# Antibody Fv variants against ribosomal protein L38

The binder covers a surface of eukaryotic 60S ribosomal protein L38 where a strand runs into a loop carrying an arginine and an aspartate side by side. Nearby lie a loop phenylalanine and the acidic start of a helix. Nothing here is measured experimentally: all structures and binding effects are computational predictions.

Target sequence: MNSDPDLYLLKRRPNNCDSSPVATRKTQVTMPKQIHEIKDFLLTARRKDARSVKIKRSRDVVKFKVRCSKYLYTLCVFDPEKADKLKQSLPPGLSVQDL

Starting Fv: VH: EVQLVESGGGLVQPGGSLRLSCAASGFTLSKYRMNWVRQAPGKGLEWVGEIDSKSLGSTTHYAESVKGRFTISRDDSKNSLYLQMNSLKTEDTAVYYCAREIIFPVGPYRYAKVFDPWGQGTTVTVSS VL: DIVMTQTPLSLSVTPGQPASISCKSSQSLVGKQGNTFLNWVLQKPGQSPQRLIYEASKRFSGVPDRFSGSGSGTDFTLKISRVEAEDVGVYYCMQTLGNATFGQGTKLEIK

Folding the sequences together gives this model.
Amino acid sequence: MNSDPDLYLLKRRPNNCDSSPVATRKTQVTMPKQIHEIKDFLLTARRKDARSVKIKRSRDVVKFKVRCSKYLYTLCVFDPEKADKLKQSLPPGLSVQDL
Amino acid sequence: EVQLVESGGGLVQPGGSLRLSCAASGFTLSKYRMNWVRQAPGKGLEWVGEIDSKSLGSTTHYAESVKGRFTISRDDSKNSLYLQMNSLKTEDTAVYYCAREIIFPVGPYRYAKVFDPWGQGTTVTVSS
Amino acid sequence: DIVMTQTPLSLSVTPGQPASISCKSSQSLVGKQGNTFLNWVLQKPGQSPQRLIYEASKRFSGVPDRFSGSGSGTDFTLKISRVEAEDVGVYYCMQTLGNATFGQGTKLEIK
Repeated sequence: MNSDPDLYLLKRRPNNCDSSPVATRKTQVTMPKQIHEIKDFLLTARRKDARSVKIKRSRDVVKFKVRCSKYLYTLCVFDPEKADKLKQSLPPGLSVQDL
Repeated sequence: EVQLVESGGGLVQPGGSLRLSCAASGFTLSKYRMNWVRQAPGKGLEWVGEIDSKSLGSTTHYAESVKGRFTISRDDSKNSLYLQMNSLKTEDTAVYYCAREIIFPVGPYRYAKVFDPWGQGTTVTVSS
Repeated sequence: DIVMTQTPLSLSVTPGQPASISCKSSQSLVGKQGNTFLNWVLQKPGQSPQRLIYEASKRFSGVPDRFSGSGSGTDFTLKISRVEAEDVGVYYCMQTLGNATFGQGTKLEIK
């Protein structure tokens, strides 16, 4: 019930580090939040309300998105070696989808 | 320390072929977009082509001046980039550089895209 | 391809005096997130190119603060506030929005 596409649909930018989901529902659950450091993303992924992680690779950026109860937290990783290392460091009980 | 070292340059006749190599150290080459850039004697820098990272399918793109004659490839086991040059012309005479493309954040939603490092270059001379 | 045009192509400067190099692109270099894909590269005599400025105005580590970049959209400037002997070389503007392209280069010499 928490999707938030309206304001973010105006952000039609490829290679955008911002986690505005295209055509998502208007809800609190889909509200994007930017995380800027790998350490903070890992702490977020270890939260008890973390459900899943999606990894989306584009030409210039790898986005890691962790779905929590209220927010979809996004980390943009530009160094591919750091991206691979982060994937390997995700909590083992978390559903991970590498798109 | 990240480094790129080009090799394989030399003298070749028009219509000939040559393969350049670019050996990478200090990083995994297949994880980055790699570029070839050339510089004719006394002239400026001219982009030749690129190969995308392995995760993006190793897709290549070429400058119009070399399209159909040059091929970029990569050998992951040797951590090396190659430029196969066929049907060479005198205007292909240049110093050839390889360069790694890196991307890093410059703000919350912004990034920069730059070439770093550059190799030392290898010289190709095409003449009768 | 995006055409990059530099002026002047050659510049002779007395040590300690300022230098200014202009670069114009055939289209805007501003990406969809507002980032500017304009870089400056220096090639010292007998050397390979080396990075100098990224995102139009930001210095790479180790670049002296006498180098400053400015501009946006299609018009860019590199300034050296006080030219030193070590600044001799050819300066290129370079865009990375599309397939990389370079200006013609500006050769900086000391008088």

Binder residues are marked HC (heavy chain) or LC (light chain), and unmarked residues belong to the target. Numbering is sequential along each chain and follows no antibody scheme.

In the starting design, HC E50 and HC D52 form salt bridges with target R59, while HC R33 and HC K113 do the same with D60. HC I103 and HC Y111 lie against D60 and F78, and HC K31 and HC Y32 meet the helix at P80. Each mutant is made from the running best and compared with it.

## The charged loop and its neighbours

The mutant combining HC R33S and HC I103L is predicted to bind far worse than the starting design. HC R33 pairs with D60 and hydrogen-bonds to the R59 backbone, while HC I103 rests against D60 and F78. Serine lacks the charge and reach of arginine, and leucine branches differently from isoleucine. Either could matter, but the mutant cannot be placed reliably on the target, and the two effects are not separated.

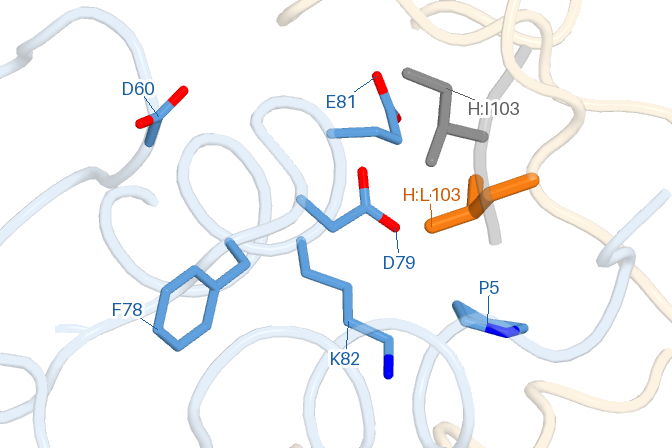
HC I103L near target D60, F78 and D79, with the old side chain in gray, the new one in orange and target residues in blue. In every panel, a dashed line is a polar contact in that particular model; the discussion ignores those that don't recur across predictions.

HC L56F, in CDR-H2, is predicted to be harmful. Leucine lies against S58 and R59, where the strand enters the loop, and with phenylalanine the binding geometry becomes uncertain. Both side chains are hydrophobic, so the larger, flatter ring may be a poor fit.

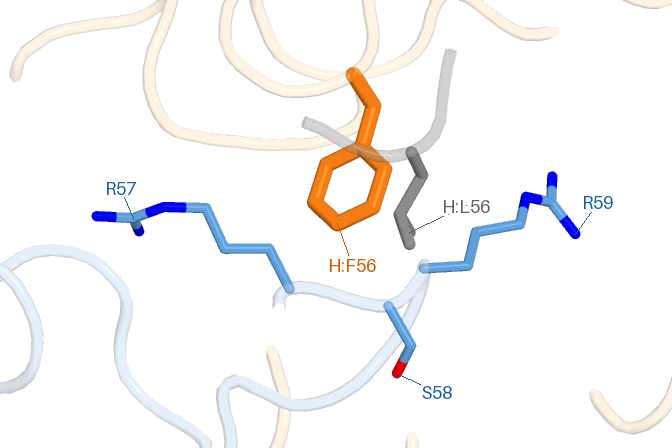
HC L56F beside target R57, S58 and R59.

With HC Y32R and HC R33P, predicted affinity is lower. The tyrosine hydrogen-bonds to D79 and touches P80, and the original arginine engages R59 and D60. No dependable model shows the new contacts. Proline cannot supply the salt bridge and may distort CDR-H1, and an arginine one position earlier apparently does not compensate.

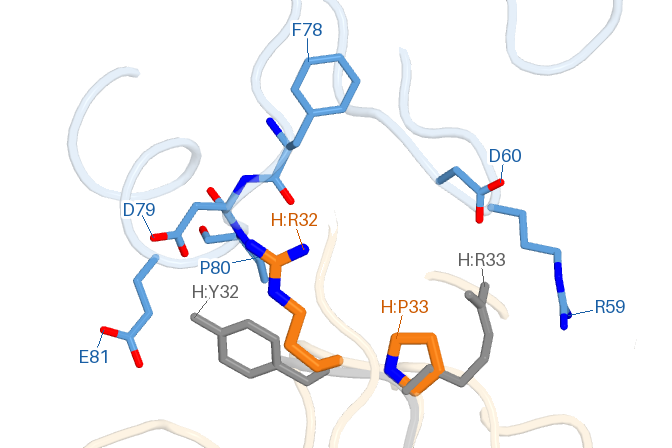
HC Y32R and HC R33P laid onto the earlier pose, with target R59, D60, D79 and P80.

## The light-chain edge and CDR-H3

LC Q33Y is predicted to be harmless, scoring about level with the running best, and is not carried forward. Glutamine only grazes R13 and N16, and tyrosine makes similarly faint contact with K63. Neither side chain appears to contribute much at this edge.

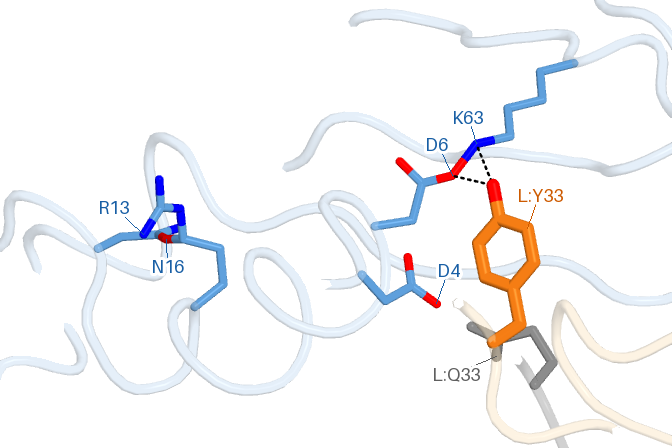
LC Q33Y with target R13, N16 and K63.

HC P105S is predicted to be helpful, and this mutant becomes the running best. Serine keeps the contact that proline makes with F78, and HC P108 now settles against H36. Removing the proline ring frees the backbone, which may let CDR-H3 adjust to the neighbouring strand.

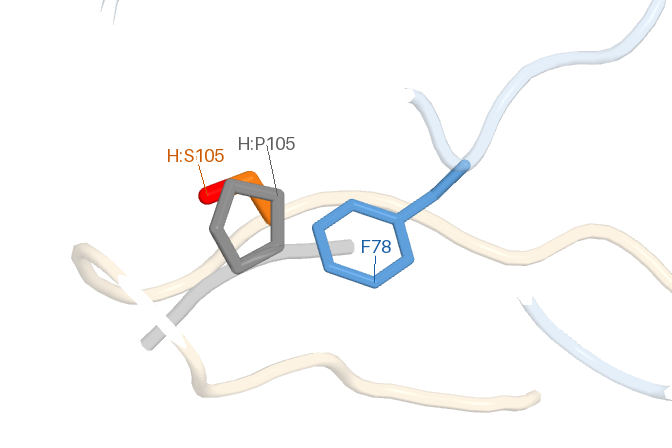
HC P105S next to target F78.

## CDR-H1 and CDR-H2 along the strand and helix

The mutant carrying HC S55Y and HC L56Y scores below the running best. HC S55 only brushes R57, whereas HC Y55 reaches P80. HC Y56 keeps the leucine's contacts with S58 and R59 and adds a hydrogen bond to the S58 backbone. These added contacts do not explain the loss, although the binder also shifts, perhaps to accommodate the rings.

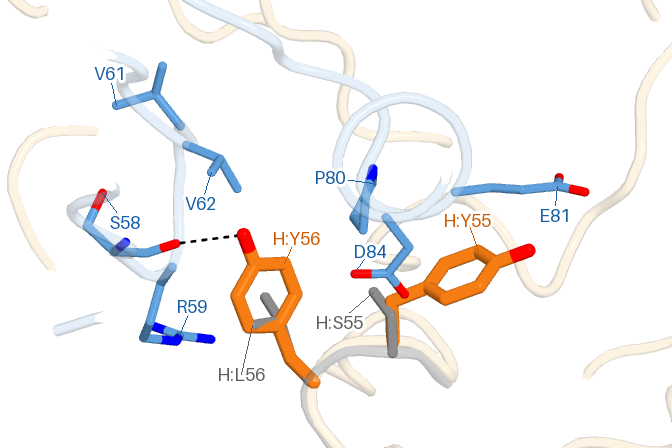
HC S55Y and HC L56Y near target S58, R59 and P80, with the old binder laid onto the new pose.

Together, HC Y32F and HC L56P are predicted to be harmful. The tyrosine's hydrogen bond to D79 and contacts with P80 and E81 disappear, as do the leucine's contacts with S58 and R59. Neither replacement touches the target consistently. The binder moves, bringing HC Y109 against C17 but separating HC K31 from P80, HC S105 from F78 and HC P108 from H36. This broad loss of contact plausibly accounts for the result, though either substitution could cause it.

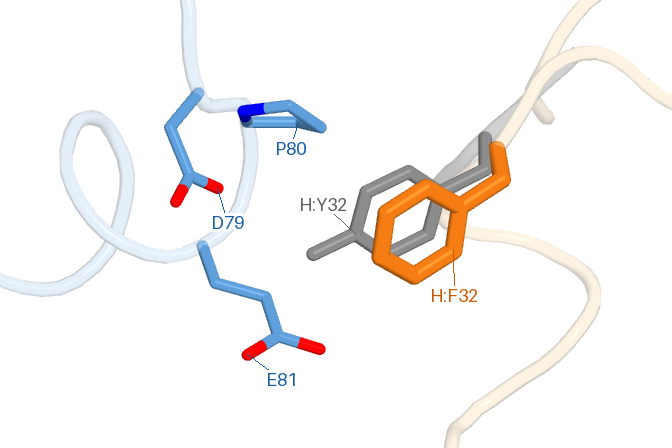
HC Y32F with target D79, P80 and E81.

Predicted affinity is lower for HC F27L with HC L56Y. HC F27 has marginal contact with E81, which leucine does not maintain. HC Y56 again bonds to the S58 backbone while lying against S58 and R59, and again the binder shifts. Taken with the single phenylalanine substitution, this suggests that aromatic rings suit HC position 56 less well than leucine does.

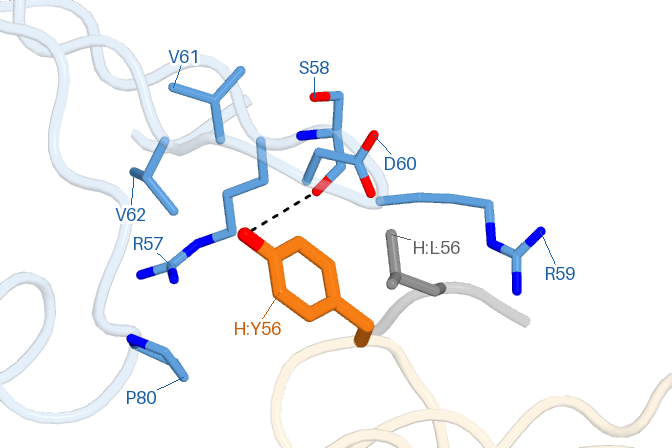
HC L56Y among target R57, S58, R59 and D60.

## Side chains around R59 and D60

The combination of HC R33E and HC E50W is predicted to bind far worse. The original residues form salt bridges with D60 and R59, respectively, and the mutant yields no trustworthy complex. A likely reason is that both charge pairings are broken: glutamate would face the acidic D60, and a bulky, neutral tryptophan replaces a partner of R59.

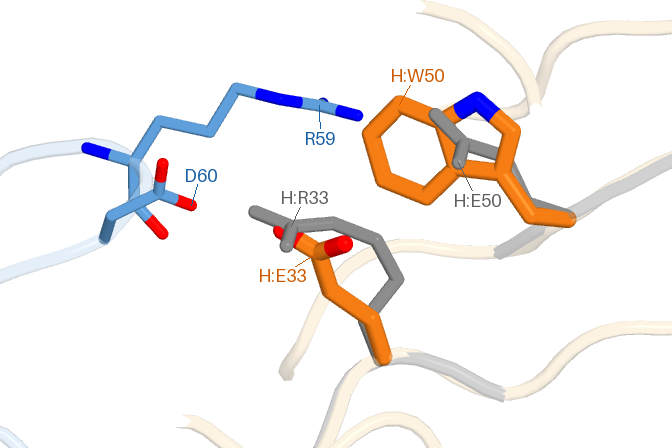
HC R33E and HC E50W laid onto the earlier pose beside target R59 and D60.

HC R33H paired with HC S55D scores below the running best. Histidine retains the contact with R59 and the hydrogen bond to its backbone, but loses the salt bridge to D60. Aspartate turns the serine's glancing contact with R57 into a salt bridge. The binder shifts, and HC K113 no longer lies closely against D60. The new charge pair apparently does not make up for the reduced contact with D60.

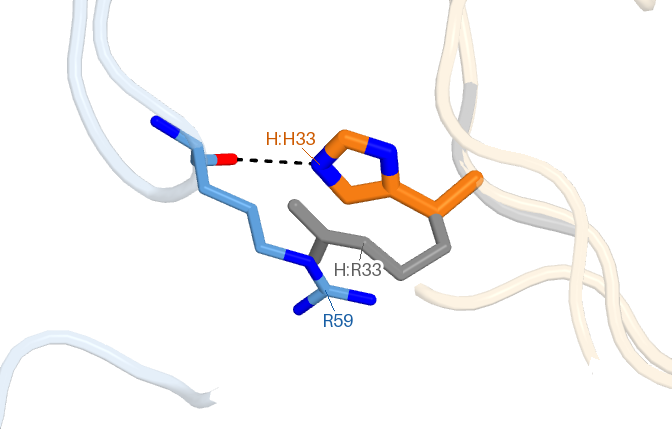
HC R33H at target R59, with the old binder laid onto the new pose.

For HC K113W, predicted affinity is far lower. Lysine lies against D60 and forms a salt bridge with it, despite sitting near the positive R59. Tryptophan leaves the binding mode unresolved. Lost charge, added bulk or both probably outweigh any relief of repulsion from R59.

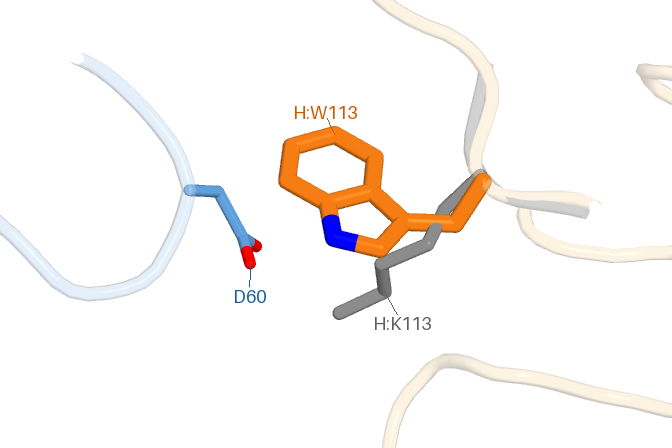
HC K113W laid onto the earlier pose next to target D60.

HC I103P is predicted to be very harmful. Isoleucine spans D60 and F78, and the proline mutant has no well-defined position on the target. Proline offers less hydrophobic reach toward the phenylalanine ring and restricts the backbone, so it may disturb both packing and the shape of CDR-H3.

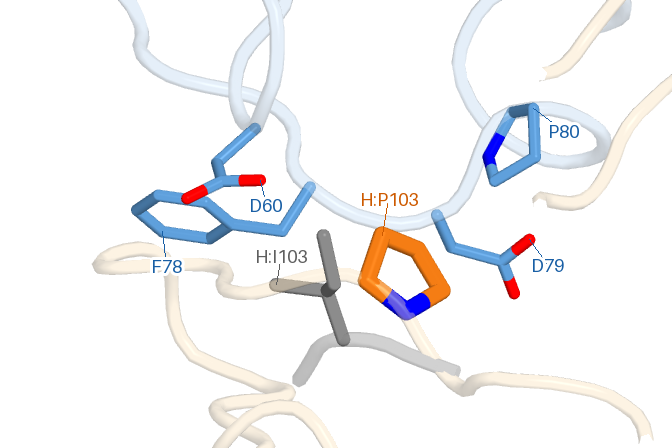
HC I103P laid onto the earlier pose, with target D60 and F78.

## Heavy-chain loops from H36 to the helix

The mutant with HC G57S and HC P108H is predicted to bind better, and both substitutions join HC P105S in the running best. Neither glycine nor serine at HC position 57 makes lasting target contact, and histidine lies against H36 as proline does. The contacts therefore leave the gain unexplained. Better ring packing with H36 or a less flexible CDR-H2 is possible, but neither substitution is tested alone.

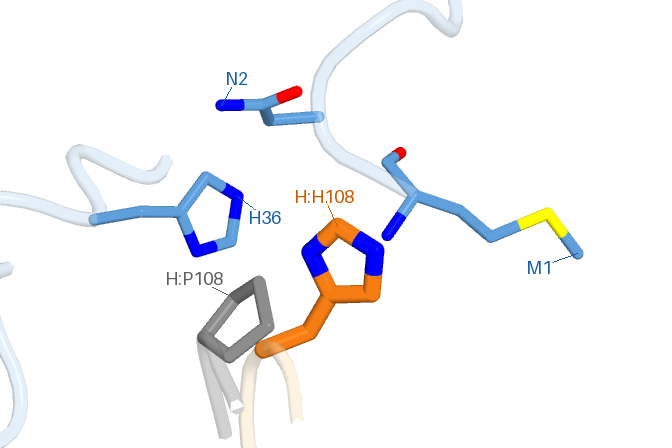
HC P108H with target M1, N2 and H36.

Combining HC Y32F with HC D52P gives a far lower predicted affinity. In the running best, HC Y32 touches P80 and HC D52 forms a salt bridge with R59. The mutant's contacts cannot be assigned with confidence. Proline removes a negative charge and may bend CDR-H2, although loss of the tyrosine hydroxyl could also contribute.

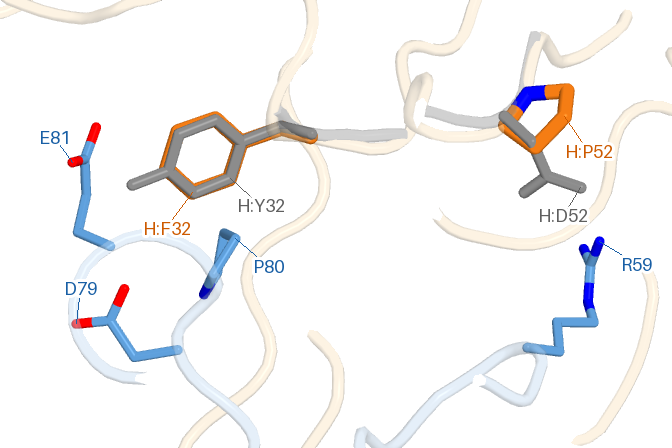
HC Y32F and HC D52P laid onto the earlier pose, with target R59, D79, P80 and E81.

HC L29F with HC K31L scores above the running best, and both substitutions are carried forward. HC position 29 has no persistent target contact before or after. HC L31 gives up the lysine's salt bridges to E81 and D84 and instead lies along P80, E81 and D84. HC Y32 gains packing and a hydrogen bond with E81, while HC S105 leaves F78. A close fit to the helix may matter more here than charge pairing, and HC F29 may help by reshaping the loop from within.

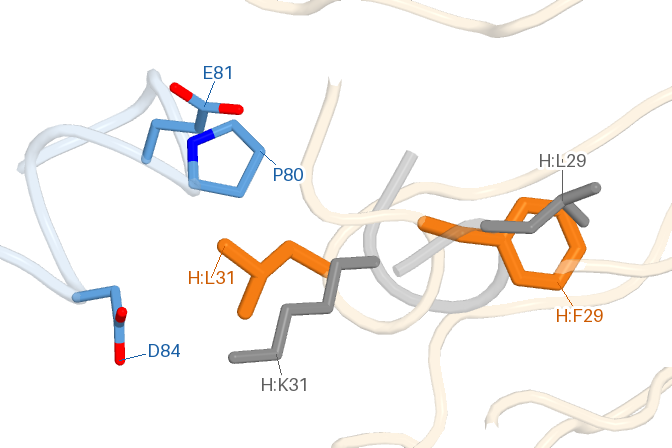
HC K31L and HC L29F with target P80, E81 and D84.

In this background, HC I103P is predicted to bind far worse. Isoleucine still contacts D60 and F78, and proline again gives no reliable bound arrangement. The substitutions accumulated elsewhere evidently do not make proline tolerable here.

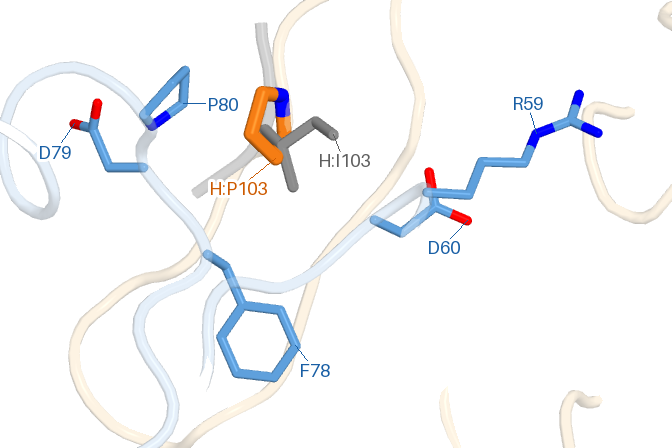
HC I103P near target R59, D60 and F78.

## The interface as a whole

The overall best design carries HC L29F, HC K31L, HC G57S, HC P105S and HC P108H. It is predicted to bind far better than the starting design, and its interface is modelled with confidence.

Final Fv: VH: EVQLVESGGGLVQPGGSLRLSCAASGFTFSLYRMNWVRQAPGKGLEWVGEIDSKSLSSTTHYAESVKGRFTISRDDSKNSLYLQMNSLKTEDTAVYYCAREIIFSVGHYRYAKVFDPWGQGTTVTVSS VL: DIVMTQTPLSLSVTPGQPASISCKSSQSLVGKQGNTFLNWVLQKPGQSPQRLIYEASKRFSGVPDRFSGSGSGTDFTLKISRVEAEDVGVYYCMQTLGNATFGQGTKLEIK

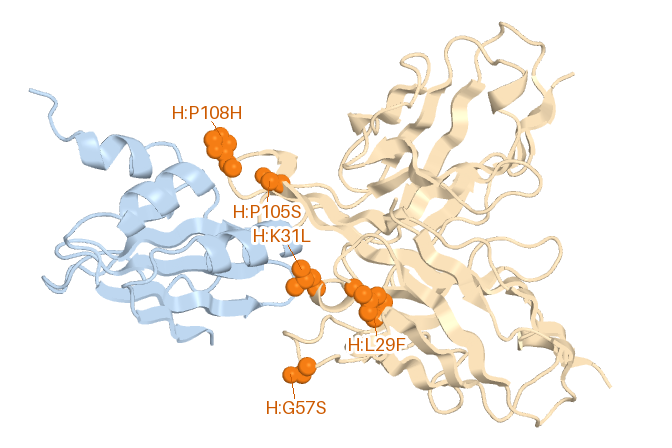
The whole final complex, with the target in pale blue, the binder in pale orange and side chains that differ from the start as orange spheres.

The predictions favor a binder that matches both charges of the R59–D60 loop: acidic HC E50 and HC D52 for R59, and long, basic HC R33 and HC K113 for D60. Of these, only HC K113 is tested alone. Beside them, hydrophobic HC I103 covers D60 and F78, and aliphatic HC L56 fits against R57 through R59. Two tyrosines that are never varied extend the interface, with HC Y111 hydrogen-bonding to D60 and HC Y109 covering N15 through C17, Q34 and H36.

At the helix, the predictions favor HC L31 together with HC F29, next to a retained HC Y32. In CDR-H3 they favor HC S105 over proline, and HC H108 when accompanied by HC S57 in CDR-H2. They disfavor mutants that remove the charged partners of R59 or D60, place an aromatic ring at HC position 56, or introduce proline at HC positions 33, 52, 56 or 103. In these mutants, an extra hydrogen bond or salt bridge along the strand does not raise predicted affinity when it comes with a shift of the binder.